# The surface around V180 on a toluene tolerance protein and the three-helix minibinder that covers it

## The surface and the starting design

The target is the toluene tolerance protein from *Zavarzinia compransoris*, possibly one domain of it. The binder covers a surface built from three elements. At the centre is a group of strands carrying hydrophobic residues (I141, V143, F173, V176) among acidic ones (E162, D174). To one side lies a helix with Q88 and Y89. To the other, a loop running through D178, V180 and S181 leads into a helix with D184, R187, E188 and R195. A further edge, from D155 to S158, adds both acidic and basic groups.

Target sequence: MMQWNPWQALPVPKTAGRAACWLAFAMAIAAGPAAHATPGPEQAIAYVRAEAAEGIGILGDARLTPDQRREKFRTFLMAALDVKAIGQYVCGSYWAKAGDDQRTRFYAVFEGALLRTYIDLLDDYSGQSVDVSEAKAAGDIMVVTTSVTGGSSQDTRSLDWEVLESGRTLKLFDIVVDGVSTTDTTREDYLAVLRQAGGDLDALIARLPPATP

The binder is a 74-residue minibinder with three helices. In the starting design, helix 1 lay near V180 and R157, helix 2 ran along the target's D184 to R195 helix, and helix 3 crossed the strands.

Starting design: MPSRRERLLRRLRRALGLDPDVPDDEVIEAYEDRVRRRQRNLADFDDDDEEGRRGKERARYFSQQFEAVLEALA

Here is the predicted structure of the unmutated complex.
Amino acid sequence: MMQWNPWQALPVPKTAGRAACWLAFAMAIAAGPAAHATPGPEQAIAYVRAEAAEGIGILGDARLTPDQRREKFRTFLMAALDVKAIGQYVCGSYWAKAGDDQRTRFYAVFEGALLRTYIDLLDDYSGQSVDVSEAKAAGDIMVVTTSVTGGSSQDTRSLDWEVLESGRTLKLFDIVVDGVSTTDTTREDYLAVLRQAGGDLDALIARLPPATP
Amino acid sequence: MPSRRERLLRRLRRALGLDPDVPDDEVIEAYEDRVRRRQRNLADFDDDDEEGRRGKERARYFSQQFEAVLEALA
């Protein structure tokens, strides 16, 4: 009995490559977009400890000039935050109505706006120690609660780190500072603009600082 | 050593941007208002949207934390 392989498209008949391509495509679609696992609590705690140590280390590095510290902290935040997931969330149902060009232009300005929000939120903090108190799931997000104690002020702040799986890595959906969600505060602000503009994403883009340099 | 209630009210004042002198009941009301506004904004999602499901799960988490906060303040 002759065995015919439909995915030998490169040197073989066109239908073999197309059949293999469609089967692989269908399997990838069914597995990839539908599979969202919640990070395990121990994995999320280890991730948060590592990210907290890096962030505090940058903010407290006396060898850096203020500009170097800001740039390193910006790079750290951009790598840690799931900017695409946050961006979709903060636009609500209006995201689905936006065109691809609008979405691309939104991300180009949103990354800088989100970074500035977090720098303003965290820049005055000089914490020296981080205590993890618990990890608790909220759907596909593992929330890691930490207590961060400042140096000279002895003030304690509570940070809840919302950890999700993004591809093969962990990323942050939110850092909730002293009980106030940054991501949901941003969503409140953006939805107010979008509702007044009839859902036009360009109106929101125009309100954000331009993507520079 | 500050009580659990005192530490919680201090955290709420910081999170809400309130002056340390704001009375406790005004802090609690401001927190309740923030939670109600967040919940109203979740109505913008479709039930089957992935971001809508994430929003509802996060809202459930925040509501549980909010109820625990109110009980700790009682």

None of what follows was measured: the structures are computed, and the changes in binding are a model's judgement of those predicted interfaces. Each variant was made from the best design so far and compared with it.

## Helix 2 beside the V180 loop

The first variant carried the swap R34Y, in the middle of helix 2. Predicted binding was improved, and the swap was kept. R34 had made only marginal contact with the target's V180, T185 and E188. Y34 packed against V180, and its side chain hydrogen-bonded to the backbone of S181. Elsewhere, the binder's N41 lost its packing on L191. An aromatic ring with a hydroxyl group probably suits this spot because it can cover a valine and still satisfy a polar backbone.

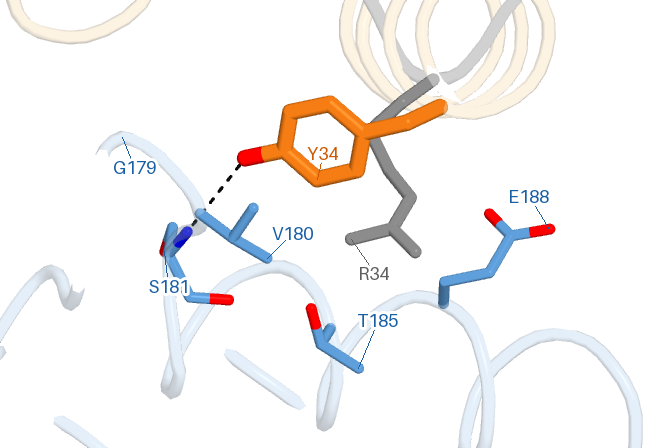
Close-up of R34Y, with the old side chain in gray, the new one in orange and the target's G179, V180, S181, T185 and E188 in blue. The close-ups each come from a single predicted structure, whose polar contacts are dashed; the discussion ignores those that don't recur across predictions.

The swap N41M came next, two helical turns further along helix 2. It also improved predicted binding and was carried forward. With Y34 in place, N41 had only grazed the target's D184, R187, E188 and R195, whereas M41 packed against D184 and R187. Methionine is longer and less polar than asparagine, which may let it cover more of these two residues, charged though they are.

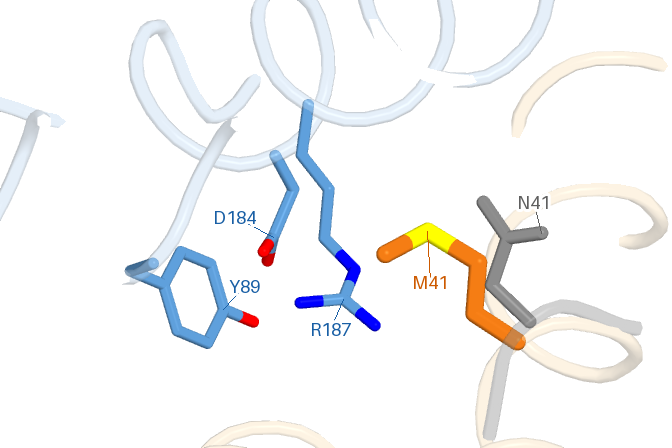
Close-up of N41M, with the old binder laid onto the new pose and the target's Y89, D184 and R187 drawn.

## An arginine on helix 3 and the acidic stretch before it

In the next variant, R54A shortened a side chain near the start of helix 3. Predicted binding was greatly reduced, so R54 stayed. This arginine had formed a salt bridge with the target's D140 and packed on I141 and F173; A54 did no more than touch G139 and D140. Some neighbours shifted as well. E57 gained a hydrogen bond to the backbone of G139 and F62 packed on E162, but E51 lost its packing on Y89, and both R58 and F62 lost contacts with S181. The likeliest reason for the drop is that alanine has neither the charge to pair with D140 nor the length to cover the hydrophobic residues beside it.

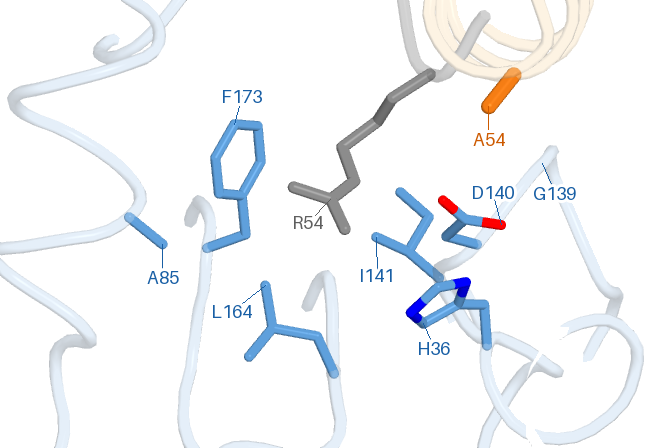
Close-up of R54A, with the target's H36, A85, G139, D140, I141, L164 and F173 drawn.

D44E, at the end of helix 2, lengthened an acidic side chain without changing its charge. Predicted binding was essentially unchanged, and D44 was retained. In the best design so far D44 had no steady partner on the target, while E44 formed a salt bridge with R195. The contacts do not explain why this extra pairing brought no gain.

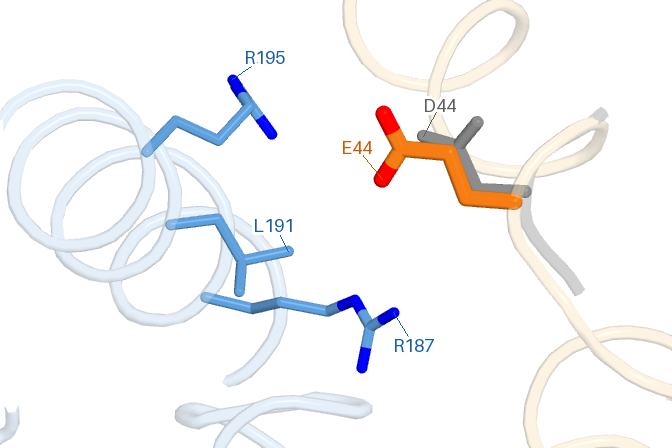
Close-up of D44E, with the target's R187, L191 and R195 drawn.

The same kind of swap, D47E, was then tried in the loop between helices 2 and 3. Here too predicted binding stayed about where it was, and the swap was not adopted. Neither D47 nor E47 held a steady contact with the target, which fits the lack of effect.

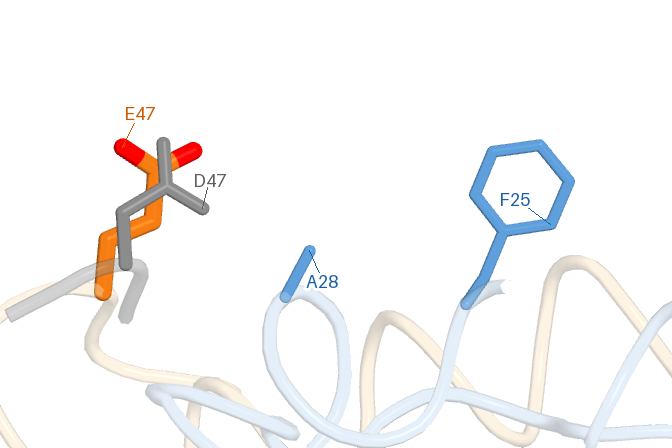
Close-up of D47E, with the target's F25 and A28 drawn.

## Helix 3 across the strands, and helix 2 again

The swap F62W enlarged an aromatic residue on the part of helix 3 that lies over the strands. Predicted binding was improved, and W62 became part of the best design so far. F62 had packed on the target's V176 and S181. W62 kept V176, exchanged S181 for D160, and added a hydrogen bond to E162, although the binder's R58 lost its hydrogen bond to S181. Tryptophan probably does well here because it offers a large aromatic surface together with a polar group, which phenylalanine lacks.

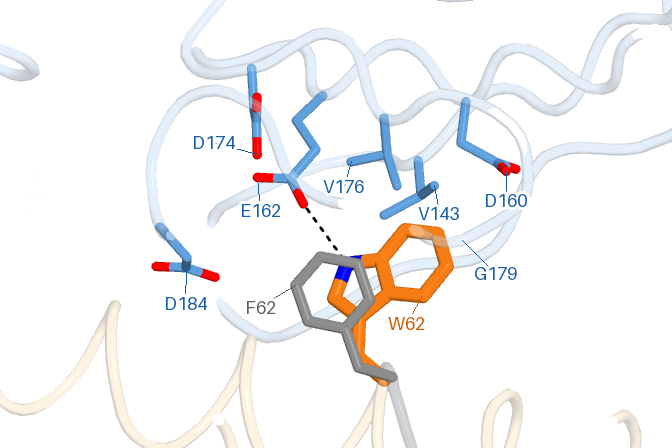
Close-up of F62W, with the target's V143, D160, E162, D174, V176, G179 and D184 drawn.

Nearer the start of helix 3, E51L replaced an acidic side chain with a hydrophobic one. There was no real change in predicted binding, and E51 remained. The glutamate had only brushed the target's A85, Q88, Y89 and F173, while the leucine packed on Q88 and Y89. Why the firmer packing did not count for more is not evident from the contacts.

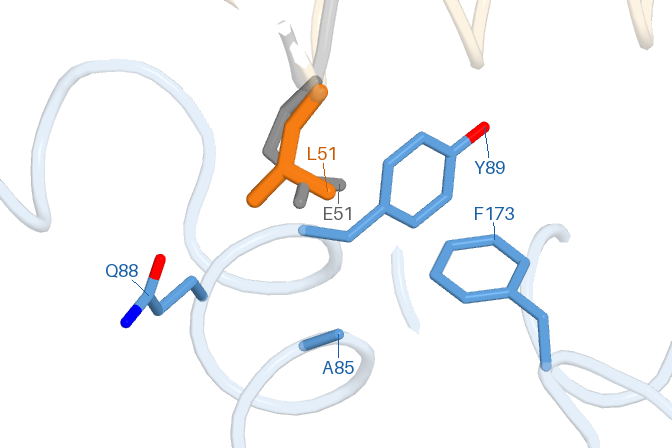
Close-up of E51L, with the target's A85, Q88, Y89 and F173 drawn.

The next variant, Y34R, put arginine back at position 34, now in a binder that also carried M41 and W62. Predicted binding was greatly reduced, and Y34 was kept. The packing on V180 and the hydrogen bond to the backbone of S181 both disappeared, leaving R34 in marginal contact with V180 and T185. The binder's R38 gained a salt bridge with D184, but this evidently did not make up the difference. A charged, non-aromatic side chain seems a poor substitute for tyrosine beside a valine.

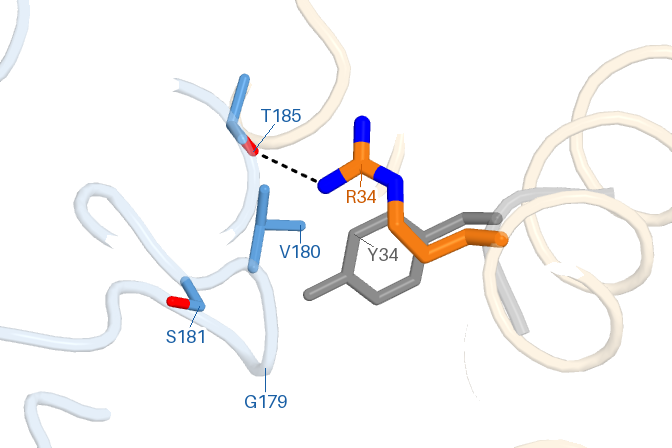
Close-up of Y34R, with the target's G179, V180, S181 and T185 drawn.

## Helix 1 beside D178 and R157

On helix 1, A15G removed a methyl group facing the V180 loop. Predicted binding was improved, and G15 was carried forward. This is surprising at first sight, since A15 had packed on V180 and G15 merely grazed V177, D178 and V180. Next to it, R14 gained a salt bridge with D178 while R11 lost one to the same residue. The contacts give no clear reason for the gain, and glycine usually makes a helix less stable, so the result deserves some caution.

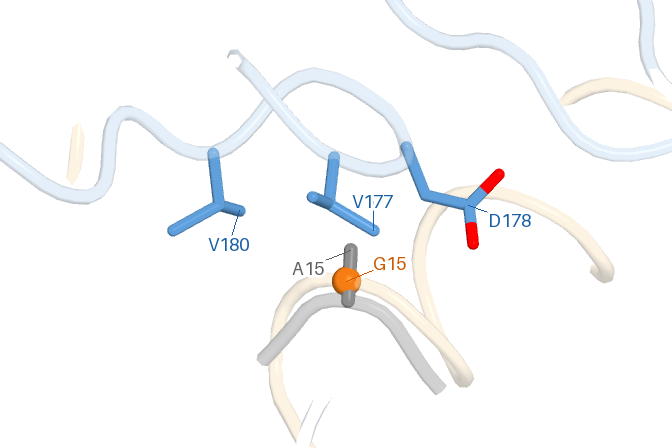
Close-up of A15G, with the target's V177, D178 and V180 drawn.

R14T then altered the neighbouring residue. Predicted binding was greatly reduced, and R14 stayed in place. The arginine had formed salt bridges with D155 and D178, hydrogen-bonded to the backbone of T156, and packed on R157 despite the like charge. T14 only grazed L121 and R157. New packing by R11 on R157 and by E51 on Y89 did not compensate. Threonine is short and uncharged, so it probably cannot replace an arginine that serves two acidic residues at once.

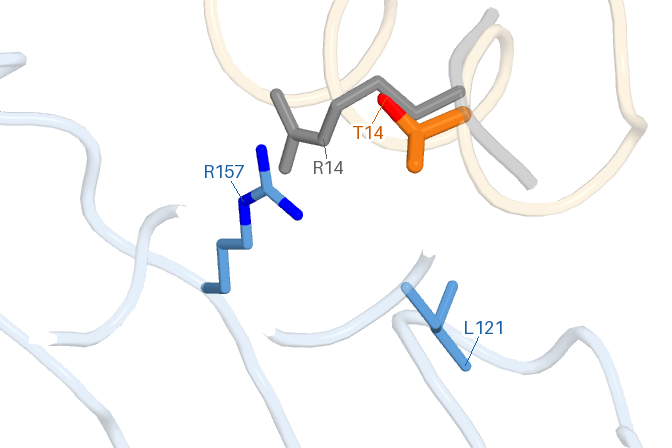
Close-up of R14T, with the old binder laid onto the new pose and the target's L121 and R157 drawn.

## Helix 3 and the preceding loop, around Y89

E51L was tried again, this time with G15 present. Predicted binding was again about the same, and E51 remained. The glutamate now packed on the target's Q88, and the leucine packed on both Q88 and Y89. In two backgrounds, then, this position appeared indifferent to the exchange of a charged side chain for a hydrophobic one.

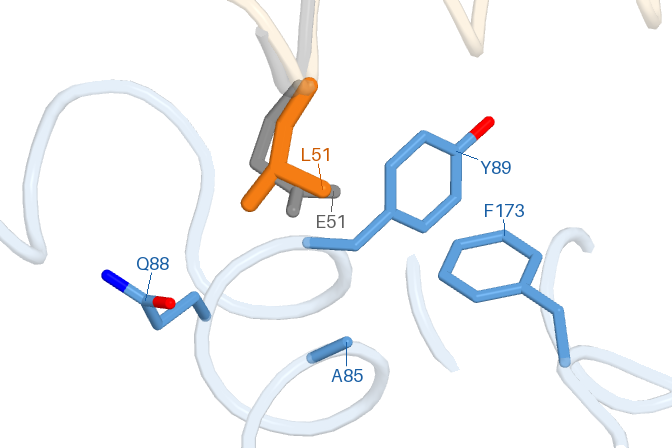
Close-up of E51L in the later background, with the target's A85, Q88, Y89 and F173 drawn.

One turn further along helix 3, G55F introduced a large aromatic side chain where there had been none. Predicted binding was unchanged, give or take, and G55 was retained. G55 had barely met Y89, whereas F55 packed on Y89 and F173. D44 also gained a salt bridge with R187, and W62 packed on V143. Against this, R54 lost its packing on F173 and R58 its packing on I141, losses that may have offset the new contacts.

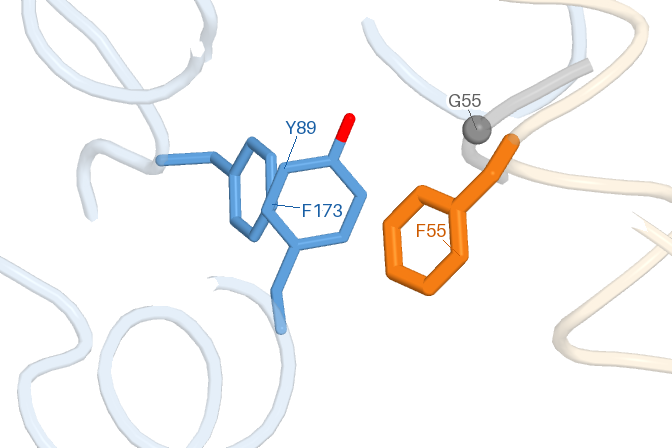
Close-up of G55F, with the target's Y89 and F173 drawn.

In the loop before helix 3, F45D exchanged an aromatic residue for an acidic one. Predicted binding was reduced, and F45 was kept. The phenylalanine had packed on the target's Y89 and R187; the aspartate formed a salt bridge with R187 but lost Y89. Around it, R11 gained a hydrogen bond to S158, M41 packed on E188, and R38 moved its salt bridge from E188 to D184. The ring's packing was apparently worth more than the new charge pair.

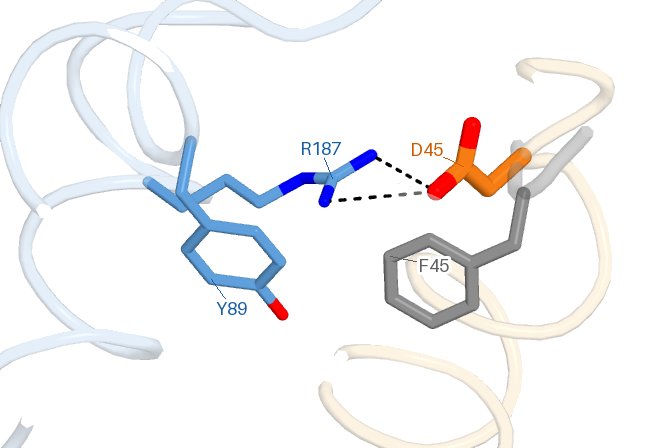
Close-up of F45D, with the target's Y89 and R187 drawn.

R58Y changed the arginine at the centre of helix 3. This swap, too, reduced predicted binding and was not adopted. R58 had formed salt bridges with E162, D174 and D184, hydrogen-bonded to Y89, and packed on I141, E162 and F173. Y58 packed on A138, I141 and E162 and hydrogen-bonded to E162. R38 and M41 shifted their contacts on the D184 to E188 stretch, and F45 lost its packing on R187. A neutral tyrosine cannot form salt bridges with the three acidic residues, which probably accounts for much of the loss.

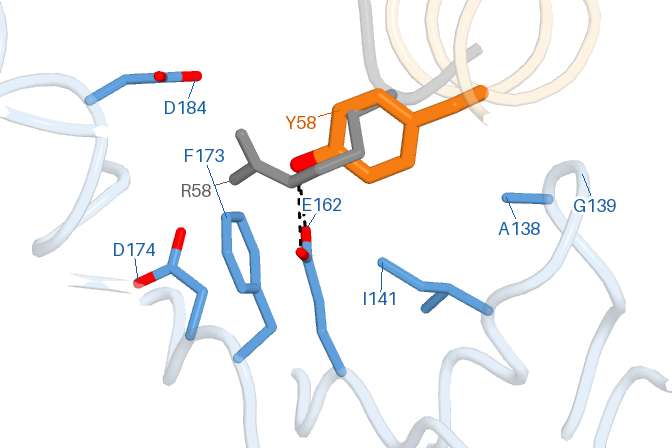
Close-up of R58Y, with the target's A138, G139, I141, E162, F173, D174 and D184 drawn.

## The D178 to E188 stretch, seen from helices 1 and 2

L12R placed another arginine on helix 1. Predicted binding did not move appreciably, and L12 was retained. The leucine had only skimmed D178, while the arginine's side chain hydrogen-bonded to the backbone of D178 and packed on G179. The contacts do not show why these additions earned nothing.

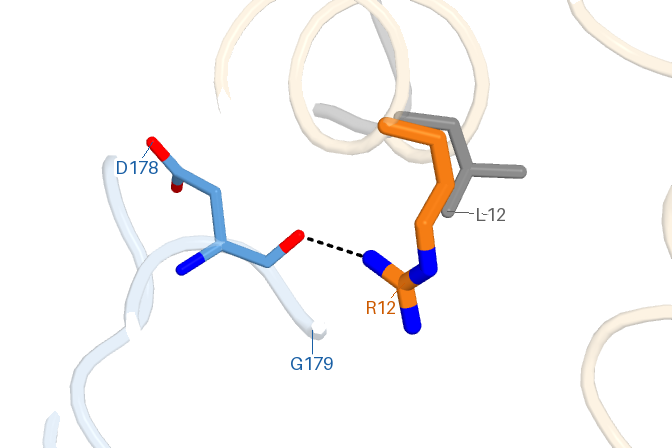
Close-up of L12R, with the target's D178 and G179 drawn.

Y34R was tested once more, now alongside G15. Predicted binding was again greatly reduced, and Y34 stayed. R34 this time formed a hydrogen bond with T185, yet the contacts with V180 and S181 were lost, as was the packing of M41 on D184. R11 gained a hydrogen bond to the backbone of T156. The repeat supports the inference that one polar contact does not replace tyrosine's combination of packing and hydrogen bonding.

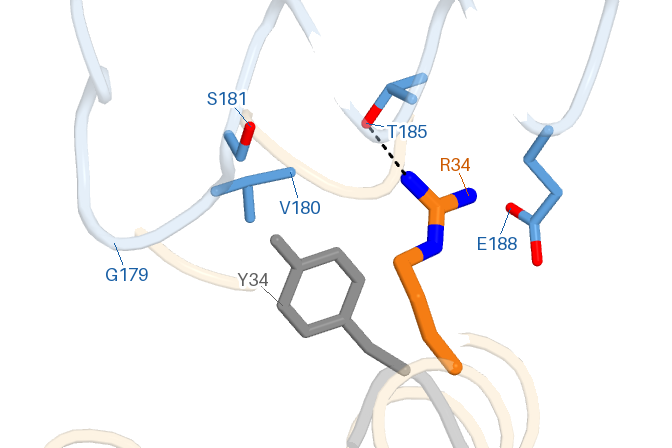
Close-up of Y34R in the later background, with the target's G179, V180, S181, T185 and E188 drawn.

One turn further along helix 2, R38M replaced a charged side chain with a flexible hydrophobic one. Predicted binding was about the same, and R38 remained. The arginine had packed on D184 and formed a salt bridge with E188; the methionine packed on both residues. M41 also packed on E188, and E51 on Y89. The added packing may have balanced the lost salt bridge.

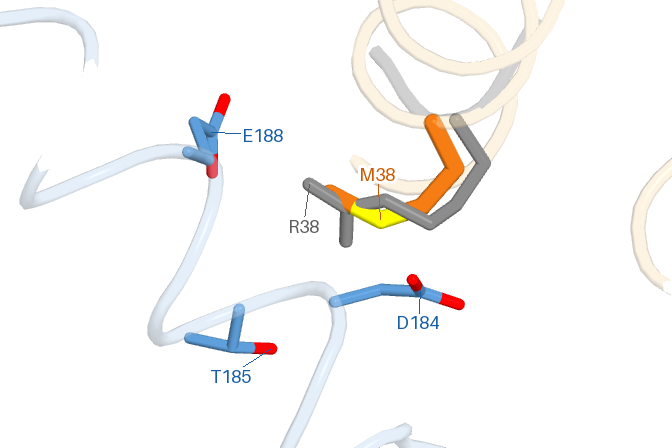
Close-up of R38M, with the target's D184, T185 and E188 drawn.

## The overall best design and what this target wants

The best design overall was the one that had accumulated R34Y, N41M, F62W and A15G. Its predicted binding was greatly improved over that of the starting design, and its interface was modelled with confidence.

Final design: MPSRRERLLRRLRRGLGLDPDVPDDEVIEAYEDYVRRRQRMLADFDDDDEEGRRGKERARYWSQQFEAVLEALA

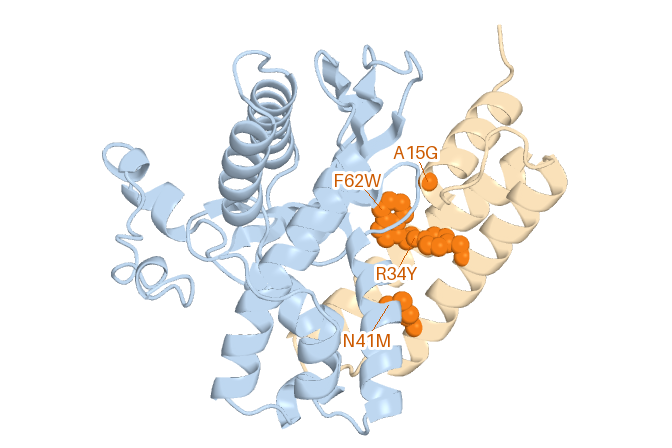
The whole final complex, with the target in pale blue, the binder in pale orange and the side chains that differ from the start shown as orange spheres.

For this surface, the predictions favor a binder that combines well-placed arginines with aromatic packing. Arginine is preferred at position 14, facing D155 and D178; at 54, facing D140 and the hydrophobic residues beside it; and at 58, amid E162, D174 and D184. Only one replacement was tried at each, so a lysine, for instance, remains untested. More positive charge is not automatically better: arginine was strongly disfavored at 34 in both backgrounds and brought nothing at 12.

Aromatic residues are favored at three places: tyrosine at 34, against V180 and the backbone of S181; phenylalanine rather than aspartate at 45, against Y89; and tryptophan at 62, against V176 and E162. An added aromatic at 55 gave no benefit, so ring packing pays only in some positions. Methionine is preferred to asparagine at 41, over D184 and R187. Glycine is preferred to alanine at 15, though the contacts leave that preference unexplained.

Positions 12, 38, 44, 47, 51 and 55 tolerated the swaps tried there, and new contacts at several of them left predicted binding unchanged. The predictions therefore favor protecting the arginines at 14, 54 and 58 and the aromatics at 34, 45 and 62, and avoiding swaps that trade their contacts for a single new polar or charged one. Whether the design binds in reality remains unknown.